Recognizing a charged and aromatic patch on a Halomonas protein

This site asks a binder to satisfy charge and grease together. It consists mostly of loops beside a short strand, where arginines and acidic residues lie among tryptophans, valines and a methionine. Charged groups give up water only reluctantly unless offered a partner, while nonpolar groups need close-fitting cover. The target is a peptidase C-terminal archaeal/bacterial domain-containing protein from Halomonas, possibly shown here as a single domain.

Target: MRPLSGVLAVTLLLALSGCASPYDPRDRAIELSPGQPHQGLLGPGTDIYVFTLDKPSDVVLESRVAIASSMTVTPNAVLYDAEGNVVRRDWRSGDWENFRIATTLPAGTWYLHVYDDQACFSMMDDDCMEGDRNYEILFEVTELPH

The binder is an antibody Fv with a heavy chain (HC) and a light chain (LC), each numbered sequentially.

Starting design: VH: QVQLVQSGAEVKKPGESVKVSCKASGYTFTSGRTHWVRQAPGQGLEWMGWINPFSGRTQYNEKFKGRVTITADKSTSTAYMELSSLRSEDTAVYYCARLEKDIFYWGQGTTVTVSS VL: DIQMTQSPSSLSASVGDRVTITCKASQNIIDDLAWYQQKPGKAPKLLISSASDLESGVPSRFSGSGSGTDFTLTISSLQPEDFATYFCQQYDFPVLTFGQGTKVEIK

Here is the predicted structure of the unmutated complex.
């Protein structure tokens, strides 16, 4: 498919198939549900999570790693708004330097990026793939009065 | 009461190595990182690296990578920083530090003098 | 790495003066900024954490403000014991960086 005819066909195919650009990491985001701990496996690169707030809310996002697993991973977090601006980072505020982000957010869509202390962007990075890489995300929401 | 007590002053010659100790008390040594920071005379503070004492994982300032080794002994709650191939510009006060929440707790500092 | 730039590098002031020191981060650090006082031969003493949170036992003439990239330490009425060097430090990342320091000298 040539670029000129590809532009029209690509636009139509994306609309009909619901496919997003392969380079939009938000399309691969895993939705977090308040009060439901999420079990993750911290892989190479960054794990991406999404949640939506209908109202201004107090939010708590924290990781939990079993003490034995602390030998392998130390989850770090970056919280982004829908425009991709950094709202918060944390590498240390939870127990045993798990992340813990406790903040007030307006209504909207929010993204949480989780990664290990050293950036891992490849399955070929042996340090990222060593040992037990399980972790848990705890997510709590308290809506604020109108 | 977080407390960090460092080893005494050292005088070294160029090309030698120095190993500074930092004994922690008043907290769970393995629950968080120990940082090392230095300050040359009349200069600002310069971060050297950290160790997670539970895992042994480290991260170093690239300026010192290859010359610095940070280690920890869980049984004595003691962190160590070794700087090799010393030069006169390595003359500084060396500090260990622990971040607890948003508060850094500092050791008293260890003066290392490198002179021919 | 996040660069921290302090201004001024030094200043002279009289007892009772209002002193303002600024610190600029090369990227957004939200409010993960500390201010320290250091006297010759001593370890740094924490004054302010989280950009504006005064450490226990620190006189109320010290205050901090700012968020994002621009931060300010203010001494509302300089005292003789405030003669020292002041540093900002970011801890938004575990790779820590410090401002170069501001030496406050009394006239």
């Amino acid at each position: 498919m040539r670029p000129l005819s590809g532009v029209l066909a690509v636009t139509l195919l994306l609309a009909l198939s619901g496919c997003a650009s392969p380079y939009d990491p938000r399309d691969r985001a895993i939705e977090l549900s308040p009060g439901q701990p999420h079990q993750g496996l911290l892989g190479p690169g960054t794990d991406i999570y999404v949640f939506t707030l209908d109202k201004p809310s107090d939010v708590v996002l924290e990781s939990r790693v079993a003490i034995a697993s602390s030998m392998t991973v130390t989850p770090n977090a970056v919280l982004y708004d829908a425009e991709g601006n950094v709202v918060r980072r944390d590498w240390r505020s939870g127990d045993w330097e798990n992340f813990r982000i406790a903040t007030t957010l307006p209504a909207g869509t929010w993204y949480l990026h989780v990664y290990d202390d050293q950036a891992c962007f490849s399955m070929m990075d042996d340090d990222c793939m060593e040992g037990d890489r399980n972790y848990e995300i705890l997510f709590e929401v308290t809506e604020l009065p109108h | 009461q977080v407390q960090l007590v460092q080893s005494g002053a050292e005088v070294k010659k160029p090309g030698e190595s120095v190993k500074v100790s930092c004994k922690a008390s008043g907290y769970t040594f393995t629950s968080g990182r120990t940082h090392w920071v230095r300050q040359a005379p009349g200069q600002g503070l310069e971060w050297m690296g950290w160790i997670n004492p539970f895992s042994g994982r480290t991260q170093y300032n690239e300026k010192f990578k290859g010359r610095v080794t940070i280690t920890a002994d869980k049984s004595t709650s003691t962190a160590y920083m070794e700087l090799s191939s010393l030069r006169s510009e390595d003359t500084a006060v060396y500090y260990c530090a622990r971040l607890e929440k948003d508060i850094f707790y500092w050791g008293q500092g260890t003066t290392v003098t490198v002179s021919s | 790495d996040i660069q921290m730039t302090q201004s001024p590098s030094s200043l002279s002031a009289s007892v009772g003066d209002r002193v303002t020191i600024t610190c600029k981060a090369s990227q957004n650090i939200i409010d993960d900024l500390a201010w320290y006082q250091q006297k010759p031969g001593k370890a740094p003493k924490l004054l302010i954490s989280s950009a504006s949170d005064l450490e226990s036992g620190v006189p109320s003439r010290f205050s901090g403000s700012g968020s994002g990239t621009d931060f300010t330490l203010t001494i509302s009425s300089l005292q003789p014991e405030d003669f020292a060097t002041y540093f900002c430090q970011q801890y938004d990342f575990p790779v820590l960086t410090f401002g170069q320091g501001t030496k406050v000298e009394i006239k």

All structures and binding changes described here are computational predictions, and none has been observed experimentally. Binder residues carry HC or LC, and unprefixed residues belong to the target. The starting design is the first lead, and each new design is built on the current lead and compared with it.

The first design swaps L to R at HC position 99 and D to F at LC position 92. The pair is flagged for a large predicted affinity loss. HC L99, in CDR-H3, lies against W91 and R92, while LC D92, in CDR-L3, forms a salt bridge with R89 and a backbone hydrogen bond to W91. The variant has no reliable pose. Placing a positive charge beside R92 and removing the partner of R89 could each be costly.

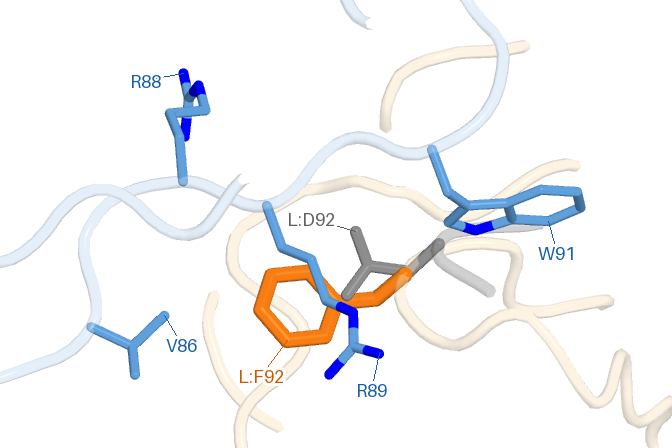
The D to F swap at LC position 92 near R88, R89 and W91, with the old side chain gray, the new one orange and target residues blue. Throughout, dashed lines are the polar contacts of just the one model drawn; a bond that most other predictions lack is treated as absent in the text.

As long as R to H at HC position 33 is included, the binder is predicted to fall far behind the current lead. This CDR-H1 arginine rests against W91, bridges to E97 and D117, and makes a backbone hydrogen bond with E97. With histidine, the binder cannot be placed confidently. A shorter, mostly neutral side chain probably cannot serve both acids.

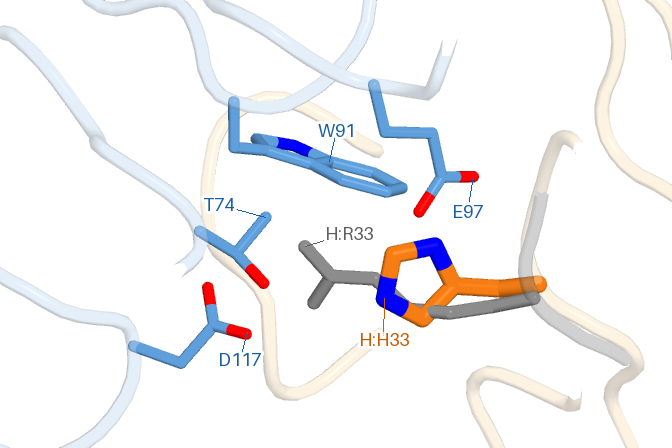
The R to H swap at HC position 33, overlaid on the lead's pose near W91, E97 and D117.

If the binder takes on F to L at HC position 54 and D to Y at HC position 102, its predicted engagement is severely impaired. HC F54, in CDR-H2, covers M71 and W96, and HC D102, in CDR-H3, pairs with R92. No dependable pose emerges. Leucine stays hydrophobic whereas tyrosine forfeits the charge, which suggests the lost salt bridge as a cause without isolating it.

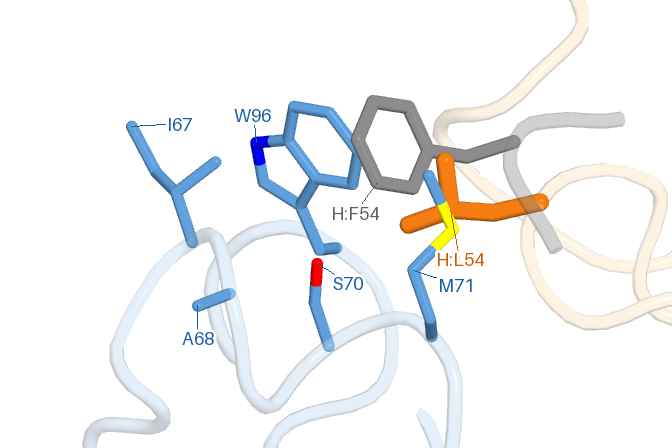
The F to L swap at HC position 54 near M71 and W96.

Swapping S to Y at HC position 31 and N to S at HC position 52 raises a flag for a steep predicted affinity loss. HC S31, in CDR-H1, sits against W96, and HC N52, in CDR-H2, only grazes T74. The new arrangement is uncertain. Tyrosine may crowd W96, or serine may alter the neighboring loop.

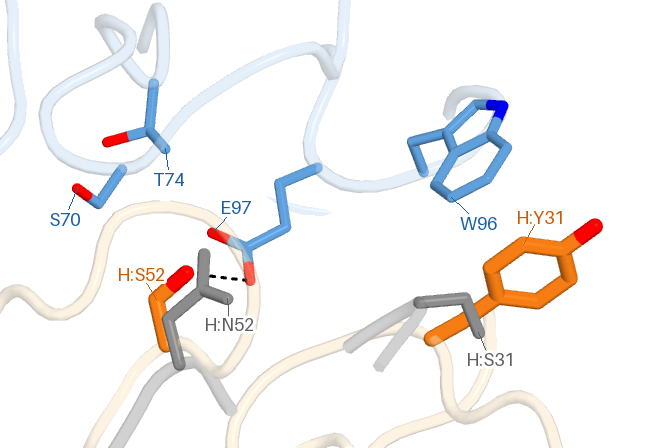
The swaps S to Y at HC position 31 and N to S at HC position 52 near T74 and W96.

With R to Y at HC position 57 and L to T at HC position 99, the binder is expected to trail the current lead badly. HC R57, in CDR-H2, bridges to D116 and hydrogen-bonds to the T72 backbone. Tyrosine cannot keep that ion pair, and threonine offers W91 and R92 less hydrocarbon. No trustworthy pose is found, and this design cannot separate the two effects.

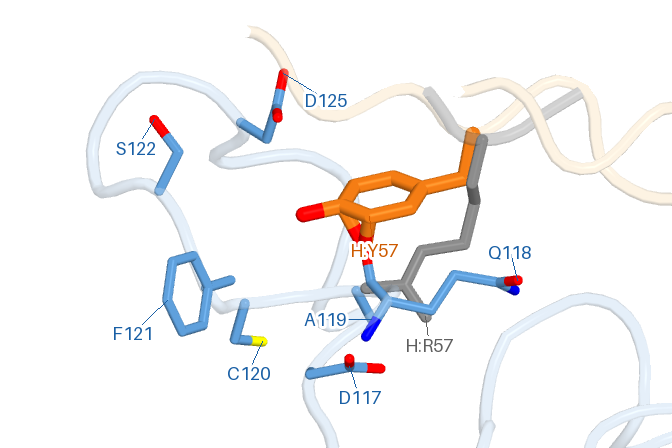
The R to Y swap at HC position 57 near D117, Q118 and F121.

If the binder takes on S to Q at HC position 31, its modelled engagement weakens. Glutamine still meets W96, and LC P94 gains contact with D117, but HC L99 loses R92. The longer side chain may nudge the binder out of its best fit.

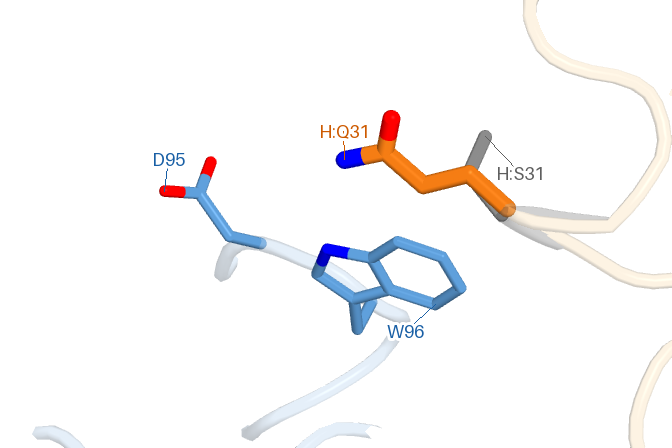
The S to Q swap at HC position 31 beside D95 and W96.

The swap E to Y at HC position 100 is flagged as probably neutral for predicted affinity. Neither residue at this CDR-H3 position holds a steady contact with the target. The hydrogen bond from HC K101 to the S93 backbone disappears at no evident cost, and the lead is unchanged.

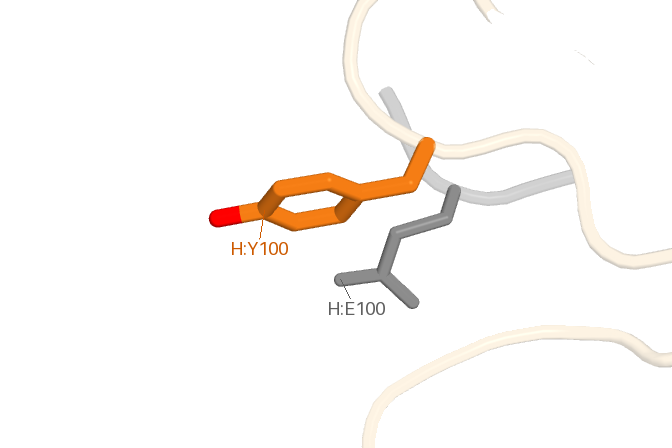
The E to Y swap at HC position 100, with no target residue near enough to draw.

When L to T at HC position 99 is included alone, the binder is predicted to underperform the current lead by a wide margin. Leucine's fit against W91 and R92 gives way to an unresolved pose. Short, polar threonine presumably covers the indole poorly. This swap could account for the earlier loss by itself, leaving tyrosine at HC position 57 unjudged.

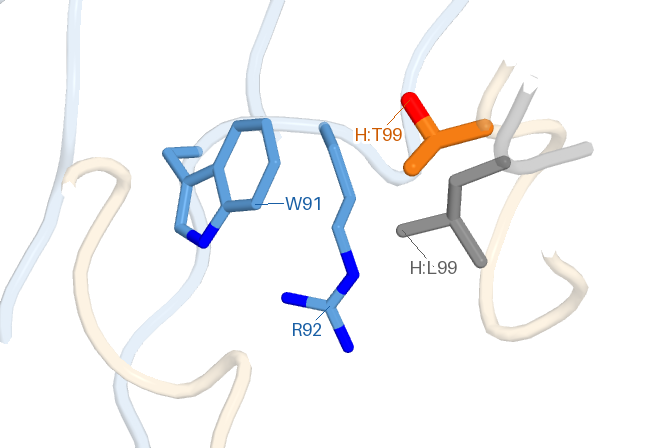
The L to T swap at HC position 99 beside W91 and R92.

If the binder takes on R to K at HC position 57 and I to F at LC position 30, its predicted engagement is enhanced, and this design becomes the current lead. Lysine keeps the D116 salt bridge, although it drops the T72 hydrogen bond and approaches the like charge of R133. In CDR-L1, phenylalanine covers V86, V87 and R88, as isoleucine does. Its broad ring may fit that stretch better, but neither swap can claim the gain alone.

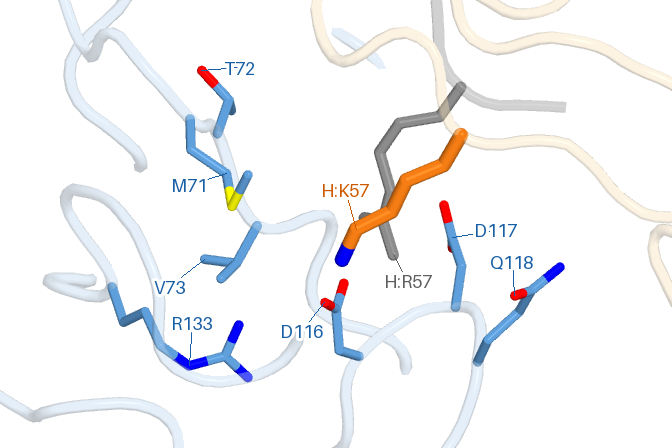
The R to K swap at HC position 57 near T72, D116 and R133.

The swaps F to R at HC position 54 and F to Y at LC position 30 draw a flag for a large predicted affinity loss. The HC residue shifts from I67, T72 and W96 to S70, M71 and W96, bringing charge into largely nonpolar surroundings. The LC tyrosine keeps V87 and R88 but loses V86. Elsewhere, the backbone hydrogen bond with R92 passes from HC K101 to LC Y91. Either increase in polarity could be responsible.

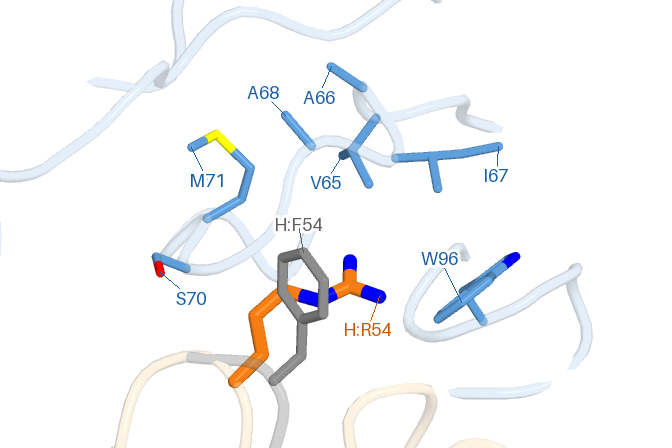
The F to R swap at HC position 54 near I67, S70, M71 and W96.

As long as D to T at LC position 53 is included, the binder is predicted to outbind the current lead, which it replaces. This CDR-L2 position makes no lasting target contact with either side chain. HC K101 gains a hydrogen bond to the G94 backbone, so the benefit may be indirect, but the contacts do not show how it arises.

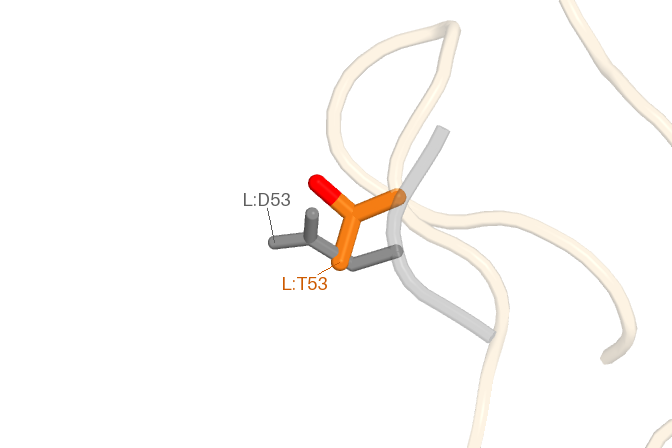
The D to T swap at LC position 53, with no target residue within drawing range.

If the binder takes on L to Q at HC position 99, its computed engagement is impaired. Glutamine keeps W91 but loses R92, HC K101 releases G94, and HC F54 trades T72 for M71. Together with the threonine result, this suggests that the position needs nonpolar bulk.

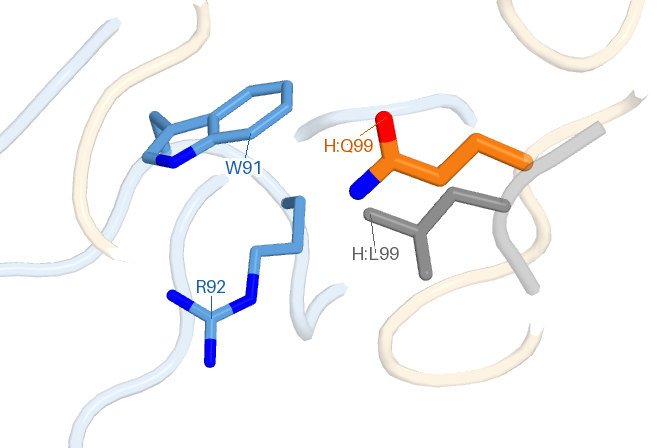
The L to Q swap at HC position 99 beside W91 and R92.

The swap F to M at LC position 30 is flagged for a predicted affinity loss. Methionine retains V86 but leaves V87 and R88, and a new contact between HC K57 and Q118 does not compensate. A flexible chain seems to cover this stretch less well than a flat ring.

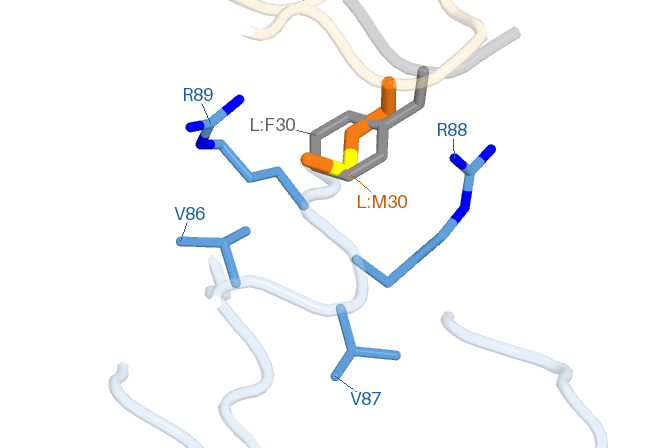
The F to M swap at LC position 30 beside V86, V87 and R88.

With D to Q at LC position 32 and Y to H at LC position 91, the binder is expected to lag far behind the current lead. Both positions engage R92, through a salt bridge from LC D32 in CDR-L1 and close contact from LC Y91 in CDR-L3, which also makes a backbone hydrogen bond with W91. The variant finds no convincing pose. Neutralizing the acid while shrinking the ring plausibly leaves R92 poorly held, though their shares are unknown.

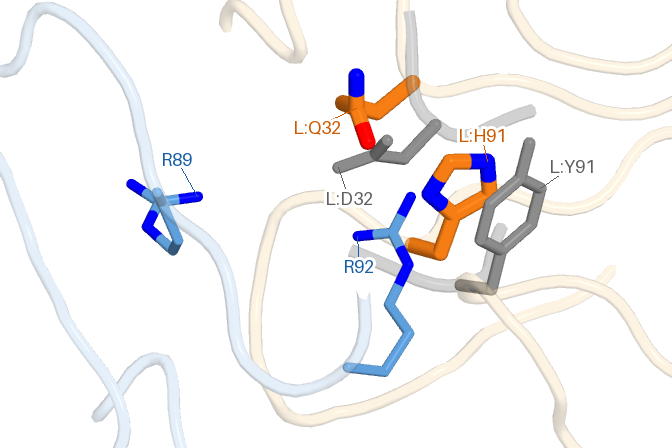
The swaps Y to H at LC position 91 and D to Q at LC position 32, overlaid on the lead's pose near R89 and R92.

If the binder takes on F to A at HC position 54, its predicted engagement is roughly preserved, and the lead stands. The ring's contacts with I67, T72 and W96 give way to a faint brush with M71. Those contacts apparently contribute little, so losing the ring is an unlikely sole cause of the earlier declines.

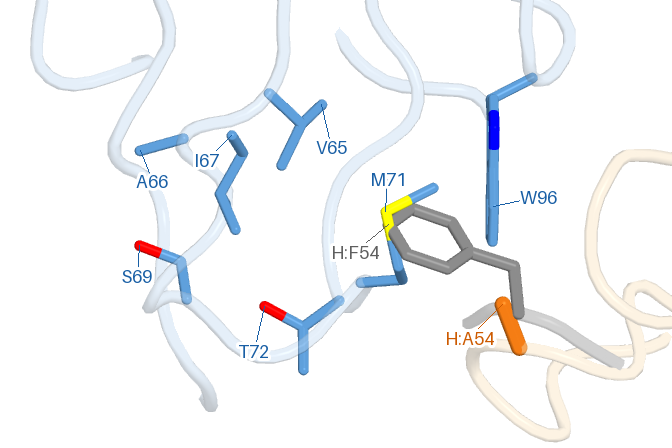
The F to A swap at HC position 54 near I67, M71, T72 and W96.

The swap F to M at LC position 93 is flagged for a predicted affinity gain and yields a new lead. Phenylalanine in CDR-L3 leans on R89, whereas methionine only skims R89 and W91. Meanwhile HC W50 meets Q118, and HC N52 settles against M71 and hydrogen-bonds to its backbone. HC F54 loses I67, HC K57 its D116 salt bridge, and HC T58 its backbone hydrogen bond with Q118. The slimmer side chain may let the whole binder reseat.

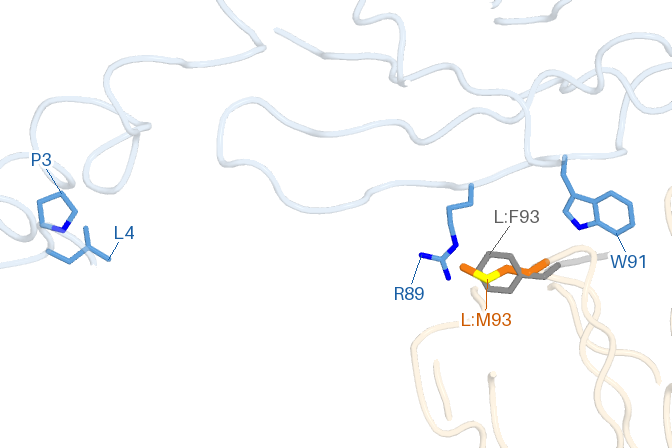
The F to M swap at LC position 93 near R89 and W91.

When E to Y at HC position 100 is included in this newer background, the binder is predicted to underperform the current lead. Again neither residue steadily touches the target, so contacts do not explain the loss. A swap tolerated in one lead need not be tolerated in another.

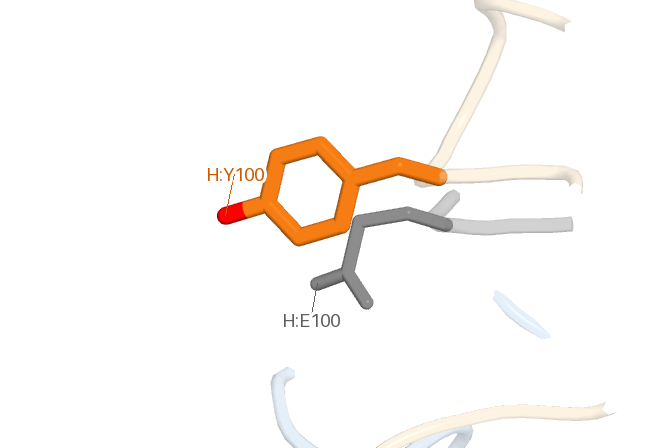
The E to Y swap at HC position 100 in the newer lead, with no target residue near enough to draw.

The best design carries R to K at HC position 57, I to F at LC position 30, D to T at LC position 53 and F to M at LC position 93. It is predicted to bind far better than the start, with a confidently modelled interface.

Final design: VH: QVQLVQSGAEVKKPGESVKVSCKASGYTFTSGRTHWVRQAPGQGLEWMGWINPFSGKTQYNEKFKGRVTITADKSTSTAYMELSSLRSEDTAVYYCARLEKDIFYWGQGTTVTVSS VL: DIQMTQSPSSLSASVGDRVTITCKASQNIFDDLAWYQQKPGKAPKLLISSASTLESGVPSRFSGSGSGTDFTLTISSLQPEDFATYFCQQYDMPVLTFGQGTKVEIK

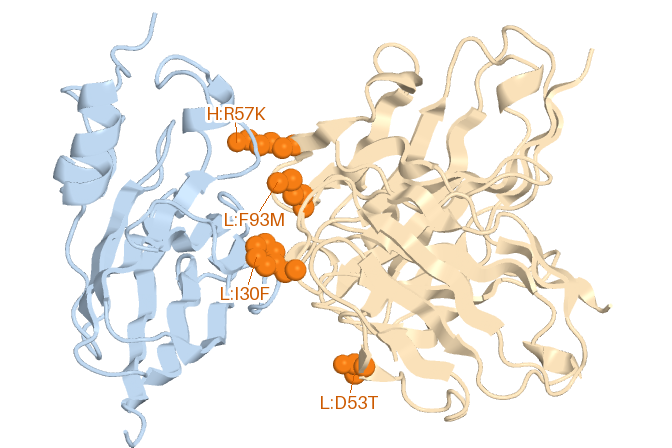
The final complex, with the target pale blue, the binder pale orange and the side chains that differ from the start as orange spheres.

The predictions favor a binder that matches charges around W91. Single swaps support arginine at HC position 33, reaching E97 and D117, and leucine at HC position 99, against W91 and R92. Acids at LC positions 31, 32 and 92 and HC position 102 answer R88, R89 and R92, aided by LC Y91, although this evidence comes only from modelled contacts and paired swaps.

Around that core, the predictions favor phenylalanine at LC position 30 over the V86 to R89 stretch, a small serine at HC position 31 beside W96, methionine at LC position 93 and threonine at LC position 53. Lysine is compatible with HC position 57, and HC position 54 can do without its ring. The changes to avoid are polar residues at HC position 99, histidine at HC position 33, added bulk at HC position 31, methionine at LC position 30, tyrosine at HC position 100 in the final background and, more tentatively, removal of the acids facing the target's arginines.